Minibinder trials against the type IV pilus assembly protein PilZ

The target is the type IV pilus assembly protein PilZ from Nitrobacteraceae, possibly one domain of it. The binder is an 83-residue minibinder.

Target sequence: MSIAASKRAIALPRFSLPKLRRSKAPAFSRRHSRHACVLIGTMKVIEIGAEFDGALLEVSRGGCTFRQASMFLLDRVNEVVLVHTEFFEIEGRIRAVRPDGYGIQFFGEIEESVVDRIVDEYGFTVADSFLAKRN

Starting design: MSEEEWREEEEILEKLVRLYQRDPEEFFEYIEEILDPEILEKLRELLEKVVKNAASPEEARRRIKALIAIFLLLFGREREEEQ

Modelled complex:
Amino acid sequence: MSIAASKRAIALPRFSLPKLRRSKAPAFSRRHSRHACVLIGTMKVIEIGAEFDGALLEVSRGGCTFRQASMFLLDRVNEVVLVHTEFFEIEGRIRAVRPDGYGIQFFGEIEESVVDRIVDEYGFTVADSFLAKRN
Amino acid sequence: MSEEEWREEEEILEKLVRLYQRDPEEFFEYIEEILDPEILEKLRELLEKVVKNAASPEEARRRIKALIAIFLLLFGREREEEQ
Repeated sequence: MSIAASKRAIALPRFSLPKLRRSKAPAFSRRHSRHACVLIGTMKVIEIGAEFDGALLEVSRGGCTFRQASMFLLDRVNEVVLVHTEFFEIEGRIRAVRPDGYGIQFFGEIEESVVDRIVDEYGFTVADSFLAKRN
Repeated sequence: MSEEEWREEEEILEKLVRLYQRDPEEFFEYIEEILDPEILEKLRELLEKVVKNAASPEEARRRIKALIAIFLLLFGREREEEQ
């Protein structure tokens, strides 16, 4: 019986890049503008007290995308979290789990001036133009 | 996903964090074929901010690890090379 089921093929981590597939945003959305960024922060899952390091990759007055710095993202849709960064701390609810992170809707809004500072200091777009062009 | 693969990837990440802390230029030479130049420059800028602003060596290391992991996971190049 010689099952080398998972032979330790030492591949370099194939850091997964779930290419952003374009879903159409609803045409009638009145959401706050979302801004691309990379802002280090933490997310605490309130019910269990677990804290996770990561970064905000997108931010608006009413929400953010938080990418936990881990290989996996557990399905945490509907969990209540506390988002903490050097600019703000706010509670919210996870509405989506995507490869680029947790989509979080805040229980409130952060100030527009705070969003502006984040974009000014940590704004960064790797968006579709990078991925589509790749050169 | 197997636990051994996951552990191996975590160990590689820890090695990269130590490399950055000891020799940042060698670190960037090492990951340069994984990340595009514009992304590399942003990572360099952010890592420098994290080190400068950290309240403790432990916080710096955690934040360095988080940034490196996120950049590699989200912005690392696929090894396909063919289109």

Everything reported here about binding, structures and trial outcomes alike, was computed by structure prediction and not measured in a laboratory.

The site on the target was largely nonpolar, with charged residues among the greasy ones. One stretch ran through target Val38, Ile40, Gly54 and Ala55, with Asp53 beside it. Another was a loop region around target Phe15, Leu17, Met71 and Phe72, near Arg67. A third lay towards the chain's end, at target Tyr122, Gly123, Phe124 and Val126. In the starting design, helix 4 of the binder covered much of the first two, helix 3 reached the third, and helix 1 leaned on target Met71. Each trial below changed two binder residues in the working design, meaning the best design so far.

Trial 1. I39W/E78I gave a poorer predicted binder, so the working design stayed as it was. Ile39, on helix 3, had lain against target Phe130; Trp39 turned to target Phe124 instead. Glu78, in the loop after helix 4, had only grazed target Leu17 and Lys19, and Ile78 found no lasting contact. A new salt bridge between binder Glu81 and target Arg14 did not make up the difference. The much larger Trp may have fitted this edge less well than Ile.

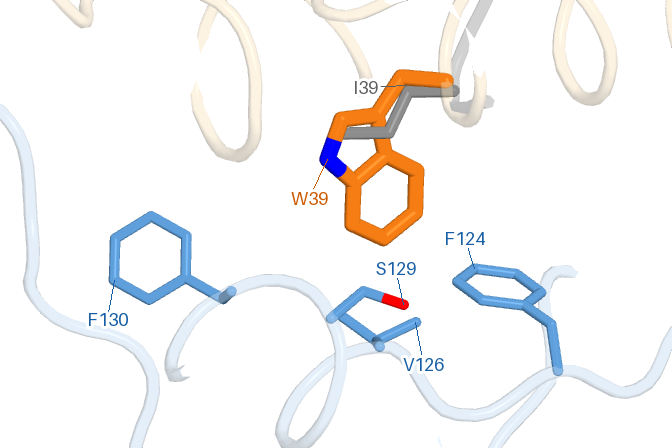
I39W in trial 1, with the old side chain in gray, the new one in orange and target residues Phe124, Val126, Ser129 and Phe130 in blue. Dashes in these pictures mark polar contacts in a single prediction; the text follows the consensus of the predictions, so the two can differ.

Trial 2. R77V/E78V left the predicted binding about level, and neither mutation was kept. Both positions lie in the loop after helix 4. Arg77 had no lasting target contact and Val77 merely skimmed target Arg134, while Val78 lost the light touch of Glu78 on target Leu17 and Lys19. The binder's placement moved: Leu74 gained target Leu17 and Ile12 left target Pro13. The small effect is plausible because both side chains were marginal to the interface before and after.

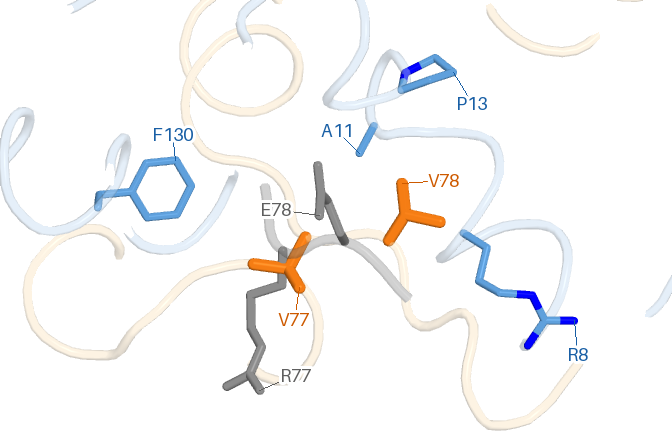
R77V/E78V in trial 2, with the old binder laid onto the new pose, near target Arg8, Ala11, Pro13 and Phe130.

Trial 3. A66H/L74K made a far poorer predicted binder, and the working design was unchanged. Both residues sit on helix 4. Ala66 had fitted lightly beside target Ile40, Asp53, Gly54 and Ala69, and Leu74 had rested on target Leu57 and Arg67. The model could not place either replacement reliably, so their new contacts are unknown. One plausible cost is the positive charge of Lys74 in a spot that had held a nonpolar side chain near target Arg67, though the trial does not separate the two mutations.

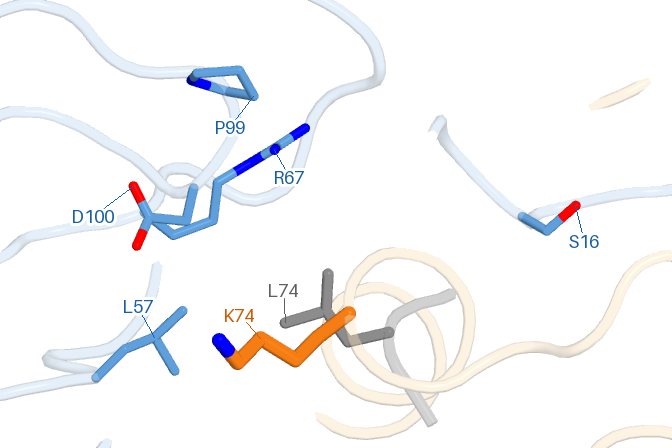
L74K in trial 3, near target Ser16, Leu57, Arg67, Pro99 and Asp100.

Trial 4. K42M/E78S was a poorer predicted binder and was set aside. On helix 3, the side chain of Lys42 had made a hydrogen bond to the backbone of target Gly123 while lying along target Phe124. Met42 kept the second contact and lost the first. Ser78 brushed target Phe15 and Ser16 in place of Leu17 and Lys19. The pose moved, taking binder Phe75 from target Val126 to Phe130. The lost hydrogen bond, which Met cannot replace, is a likely part of the cost.

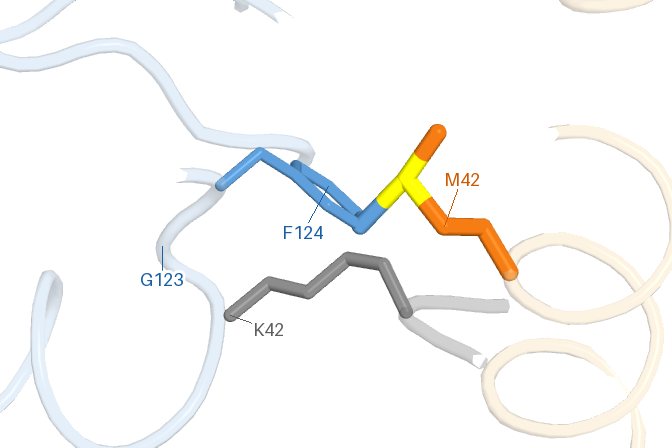
K42M in trial 4, beside target Gly123 and Phe124.

Trial 5. M1I/L73E came out as a poorer predicted binder, so neither mutation was carried forward. Ile1, at the start of the chain, stayed against target Phe72 just as Met1 had. On helix 4, Leu73 had covered target Phe15 and Met71; Glu73 held on to Met71 and formed a salt bridge with target Arg67, but let go of Phe15. The pose shifted and Ile12 lost target Pro13. With a salt bridge gained and nonpolar contact lost, the contacts alone do not settle why the balance was unfavorable.

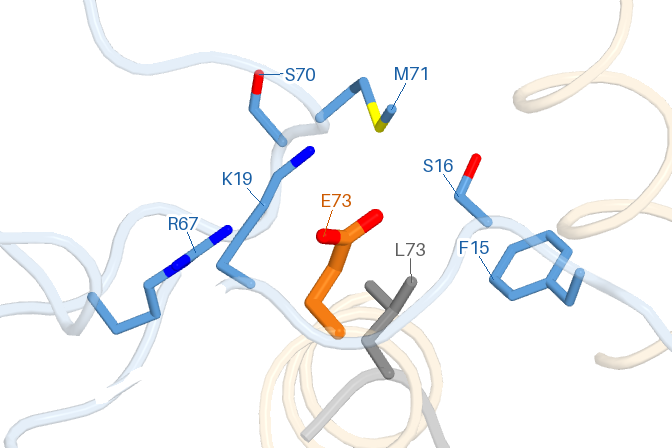
L73E in trial 5, among target Phe15, Ser16, Lys19, Arg67, Ser70 and Met71.

Trial 6. L46M/E78D yielded a poorer predicted binder, and the working design stood. Leu46, on helix 3, had bridged target Val38 and Tyr122, whereas Met46 touched only Tyr122. Asp78 had no lasting contact. The altered pose also cost the hydrogen bond from Lys42 to the backbone of target Gly123 and the contact of Ile70 with target Gly54, while Ile12 swapped target Pro13 for Ile10 and Phe75 gained Phe130. The narrower nonpolar contact at position 46 may have contributed.

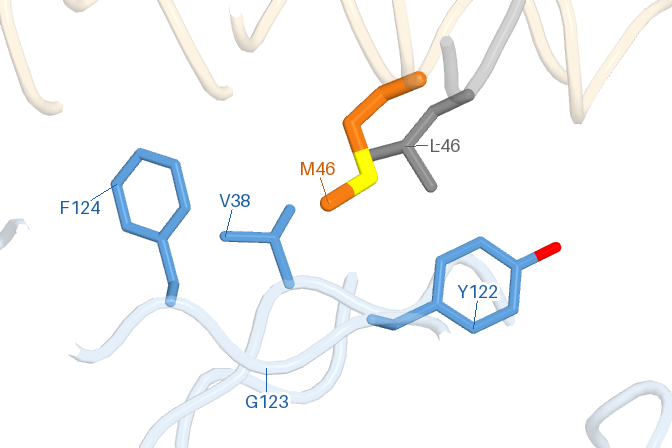
L46M in trial 6, near target Val38, Tyr122, Gly123 and Phe124.

Trial 7. D36Y/L73R was neither a better nor a poorer predicted binder to any clear degree, and it was not adopted. Asp36, in a loop, had no lasting contact; Tyr36 reached target Phe130. Arg73 kept target Met71, gave up Phe15 and made a hydrogen bond to the backbone of target Ala69. As the pose moved, Met1 lost target Phe72, Ile12 lost Pro13 and Leu74 lost Leu57. The new aromatic and polar contacts may have offset these losses.

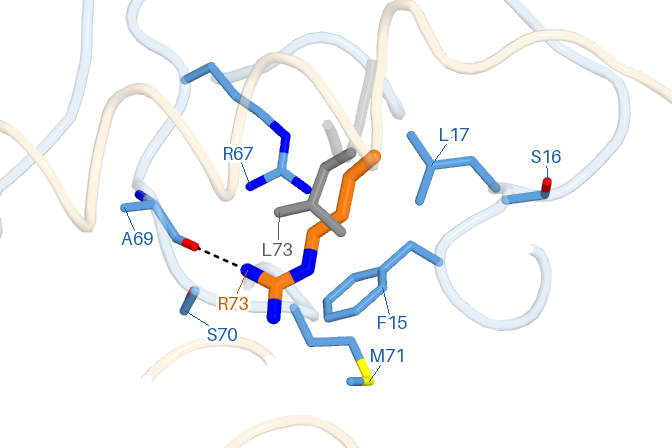
L73R in trial 7, near target Phe15, Ser16, Leu17, Arg67, Ala69, Ser70 and Met71.

Trial 8. E9V/G76M scarcely changed the predicted binding, and the working design was retained. On helix 1, Val9 rested on target Met71, as Glu9 had. In the loop after helix 4, Gly76 had only skimmed target Leu17, while Met76 lay firmly on Phe15 and Leu17. Met1 lost target Phe72. The extra nonpolar contact from Met76 may have been balanced by that loss.

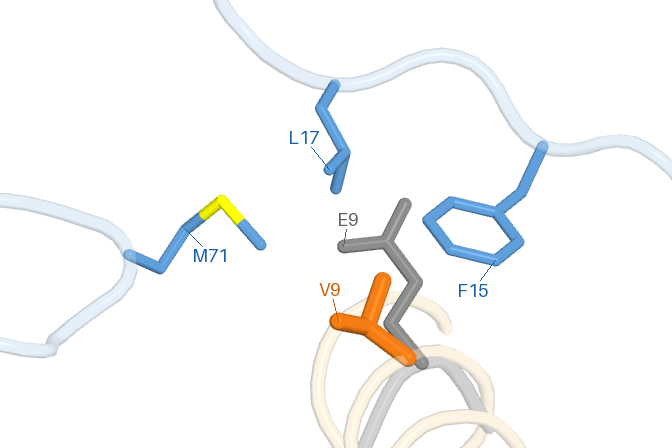
E9V in trial 8, with the old binder laid onto the new pose, near target Phe15, Leu17 and Met71.

Trial 9. K42M/L72V proved a far poorer predicted binder and was dropped. Met42 again kept target Phe124 without the hydrogen bond to Gly123. Leu72, on helix 4, had been seated on target Phe15; Val72 just grazed Pro13. The pose changed, and Met1, Ile12 and Phe75 lost target Phe72, Pro13 and Val126 respectively. K42M had cost less in trial 4 beside a different partner, so the shorter Val72 may have added to the damage, although L72V was never tested alone.

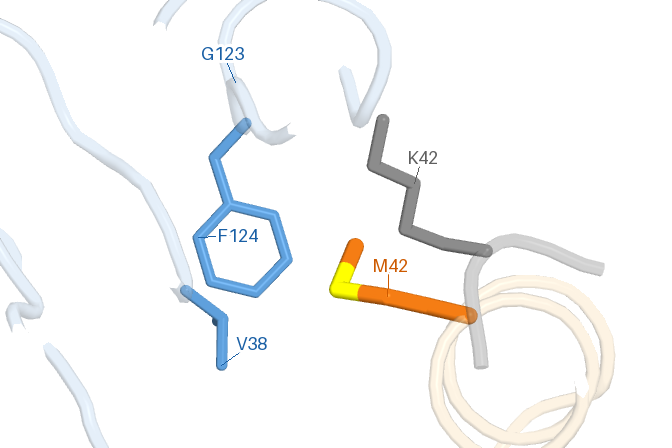
K42M in trial 9, near target Val38, Gly123 and Phe124.

Trial 10. L73I/E82L was a better predicted binder, and both mutations entered the working design. Ile73 stayed on target Met71 and took up Ser70 in place of Phe15. Position 82, near the chain's end, had no lasting contact as Glu or as Leu. Elsewhere, Asp36 formed a salt bridge with target Lys133 and Phe75 gained target Phe130. Ile73 may have helped by keeping a nonpolar side chain on Met71 in a different shape, but the pair was not separated.

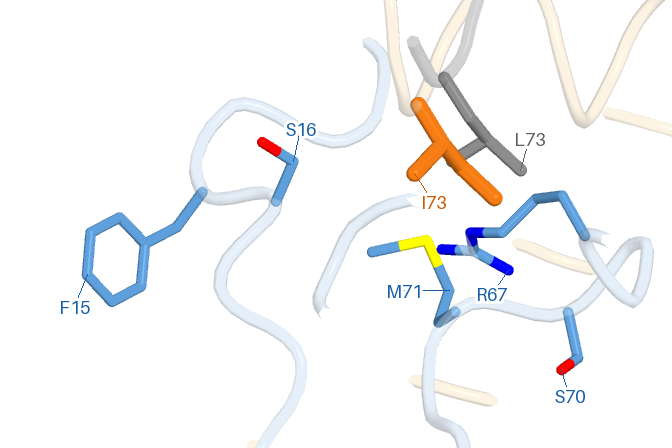
L73I in trial 10, near target Phe15, Ser16, Arg67, Ser70 and Met71.

Trial 11. I70V/I73Q, made on the new working design, was a far poorer predicted binder, and the design kept both Ile residues. On helix 4, Val70 held target Ala55 and Ala69 and added Arg67, but lost Gly54. Gln73 made hydrogen bonds to target Arg67 and to the backbone of Ser70, yet no longer covered Met71. Putting a polar side chain where a nonpolar one had met Met71 is a plausible cause, and the new hydrogen bonds evidently did not compensate.

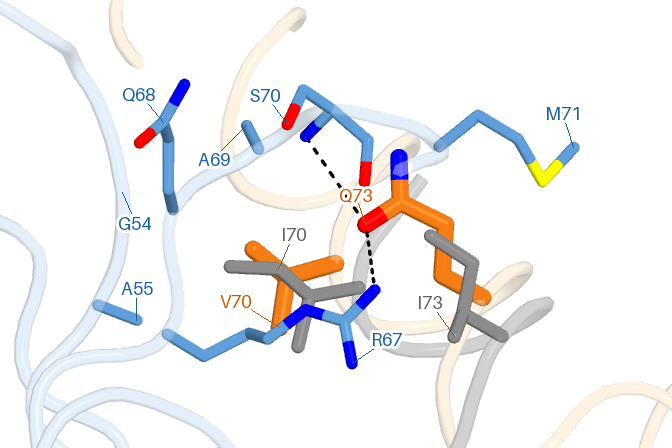
I70V/I73Q in trial 11, near target Gly54, Ala55, Arg67, Gln68, Ala69, Ser70 and Met71.

Trial 12. E9Q/R62Q turned out a poorer predicted binder, leaving the working design as it was. Glu9 had touched target Pro13, Arg14 and Met71 lightly; Gln9 made similarly slight contact with Phe15 and Met71. On helix 4, Arg62 had held target Asp53 in a salt bridge, which Gln62 reduced to a faint touch. Phe71 gained target Phe124. Loss of the opposite charge facing Asp53 is the likelier cost, though E9Q came with it.

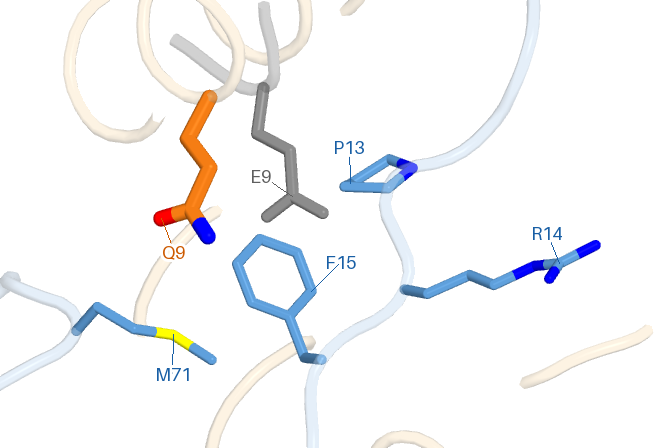
E9Q in trial 12, near target Pro13, Arg14, Phe15 and Met71.

Trial 13. L67F/F75R was a far poorer predicted binder, and neither mutation was kept. Both lie on helix 4. Phe67 kept target Ile40 and added Val38, but Arg75 lost the hold that Phe75 had on target Phe130. The pose moved: Leu74 gained target Val126, while Met1 lost Phe72 and Ile70 lost Gly54. A charged side chain replacing an aromatic one beside nonpolar residues probably hurt, although L67F cannot be cleared.

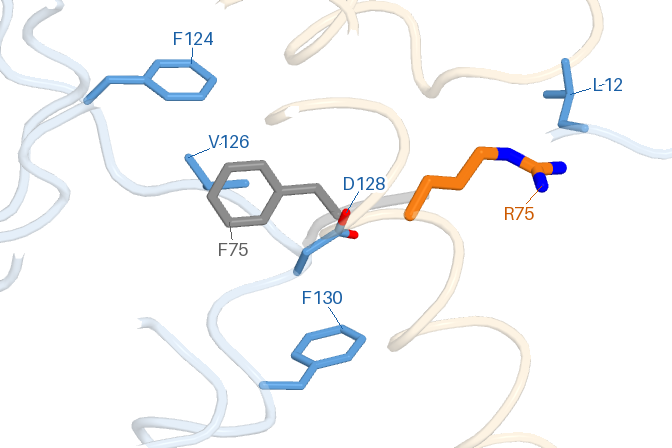
F75R in trial 13, near target Leu12, Phe124, Val126, Asp128 and Phe130.

Trial 14. F75Y/R79F made no real difference to the predicted binding, so the working design did not change. Tyr75 settled on target Val126 where Phe75 had met Phe130. In the loop after helix 4, Arg79 had lain against target Arg14, and Phe79 only skimmed Leu12. The salt bridge from Asp36 to target Lys133 disappeared. Tyr75 remained aromatic, which may explain why this change was tolerated.

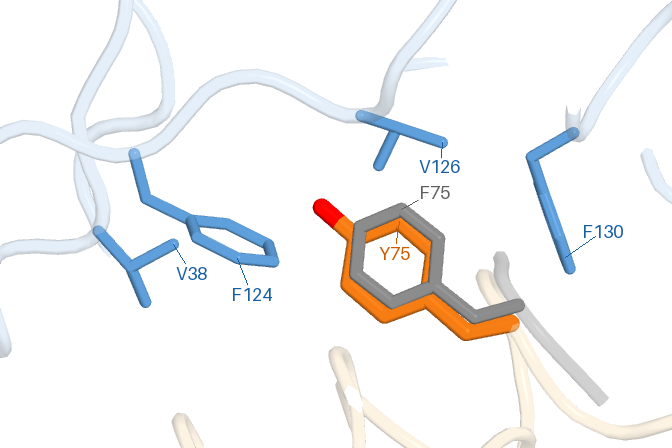
F75Y in trial 14, near target Val38, Phe124, Val126 and Phe130.

Trial 15. K42F/L67A was about as good a predicted binder as the working design, and it was not carried forward. Phe42 spread over target Val38, Tyr122, Gly123 and Phe124, where Lys42 had met Phe124 alone. Ala67 still touched target Ile40. Leu46 exchanged target Val38 for Ile40, Ile70 lost Gly54, and the salt bridge between Asp36 and target Lys133 was gone. The broader nonpolar contact of Phe42 may have paid for what was lost elsewhere.

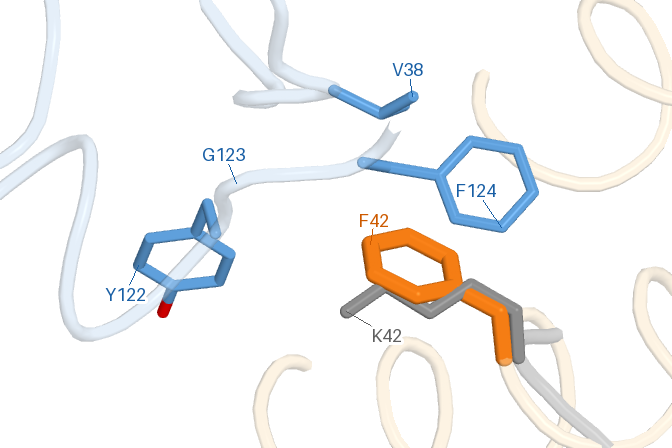
K42F in trial 15, near target Val38, Tyr122, Gly123 and Phe124.

Trial 16. S2T/E9F gave a better predicted binder, and both mutations joined the working design. Position 2 had no lasting target contact before or after. On helix 1, the light touches of Glu9 gave way to Phe9 lying firmly on target Phe15 and Met71. The salt bridge from Asp36 to target Lys133 was lost without preventing the gain. A nonpolar aromatic side chain suits these two neighbors, so E9F is the likelier source, though it was not tested alone.

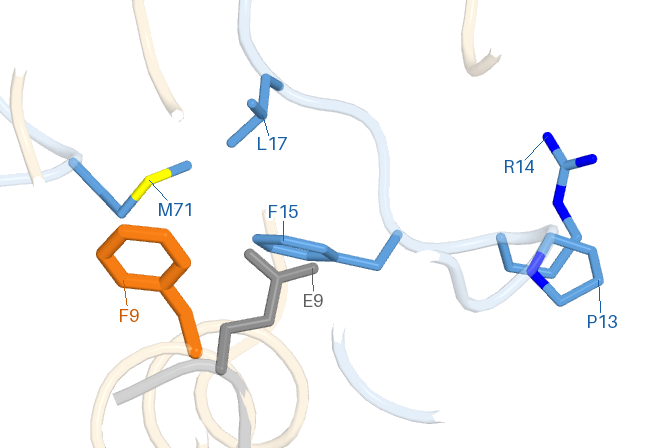
E9F in trial 16, near target Pro13, Arg14, Phe15, Leu17 and Met71.

Trial 17. F71M/I73Q, made on the updated working design, was a far poorer predicted binder and was rejected. On helix 4, Met71 of the binder kept target Val38 and added Phe124. Gln73 lost target Ser70 and Met71, only brushing Pro18, Lys19, Leu20 and Arg67. With the pose shifted, Trp6 lost target Phe72, Phe9 lost Met71 and Ile39 lost Val126. Glu38 gained target Phe130, and Lys42 and Lys49 gained polar contacts with target Glu121. As in trial 11, a polar Gln73 that left target Met71 uncovered may explain much of the drop.

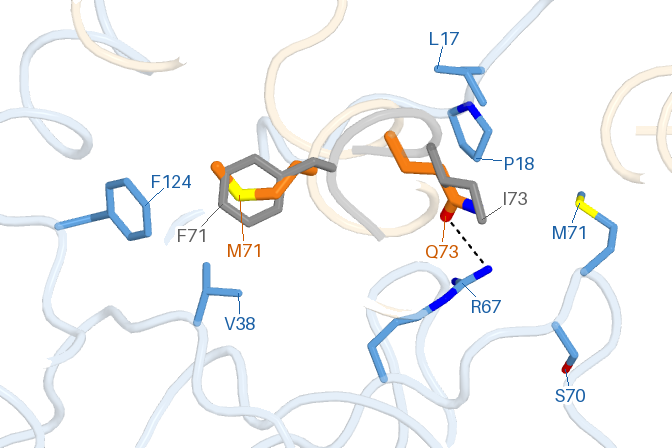
F71M/I73Q in trial 17, near target Leu17, Pro18, Val38, Arg67, Ser70, Met71 and Phe124.

Trial 18. W6E/L74V held the predicted binding roughly steady, and the working design remained in place. On helix 1, Glu6 stayed by target Phe72 but lost Met71, which Trp6 had also covered. On helix 4, Val74 kept target Leu20 and added Leu57 and Arg67. Ile12 gained target Leu12, Phe75 gained Val38, and Ile70 lost Arg67. The added contacts may have balanced the lost Trp.

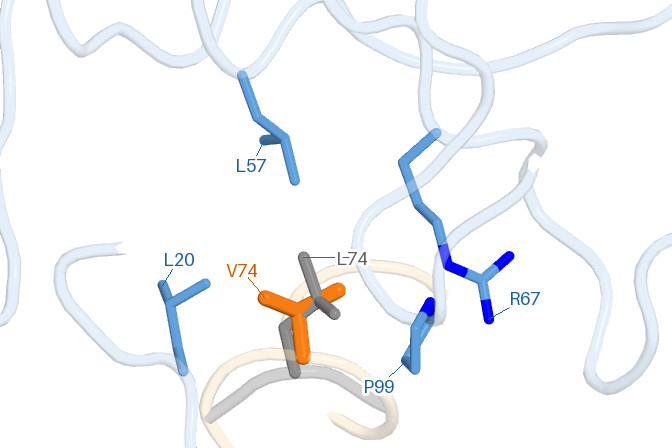
L74V in trial 18, near target Leu20, Leu57, Arg67 and Pro99.

The design from trial 16 was therefore the overall best, a better predicted binder than the starting design, with a confidently predicted interface. It carries S2T, E9F, L73I and E82L.

Final design: MTEEEWREFEEILEKLVRLYQRDPEEFFEYIEEILDPEILEKLRELLEKVVKNAASPEEARRRIKALIAIFLILFGREREELQ

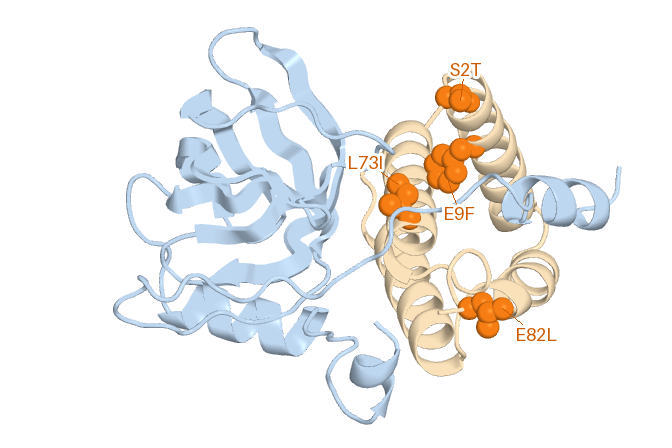
The whole final complex, with the target in pale blue, the binder in pale orange and the side chains that differ from the start shown as orange spheres.

What this target wants from a binder, as far as the predictions go, is a nonpolar face on helix 4 with a few well-placed charges around it. Position 73 should keep target Met71 covered. Ile was favored there, Arg was tolerated beside D36Y, Glu accompanied a poorer result, and Gln, which lost that contact, was in two of the worst trials. Position 75 favors an aromatic side chain, Phe or Tyr, over Arg. Position 74 accepts Leu or Val, while Lys looks risky. Leu72 is best kept on target Phe15, and Ala66 is best left small, though each was tested only alongside another mutation.

On helix 1, position 9 favors Phe against target Phe15 and Met71; Val was neutral and Gln came with a loss. On helix 3, Lys42 can pair a hydrogen bond to the backbone of target Gly123 with contact on Phe124. Met was unfavorable in both pairings, while Phe was tolerated. Leu46 and Ile39 are sensible to retain, and Arg62 should stay opposite target Asp53, again with the doubt that comes from paired mutations.

Positions 77 and 78 matter little by comparison. The predictions advise against trading nonpolar cover of target Met71 for polar contacts, and against placing a charge where Phe75 sits.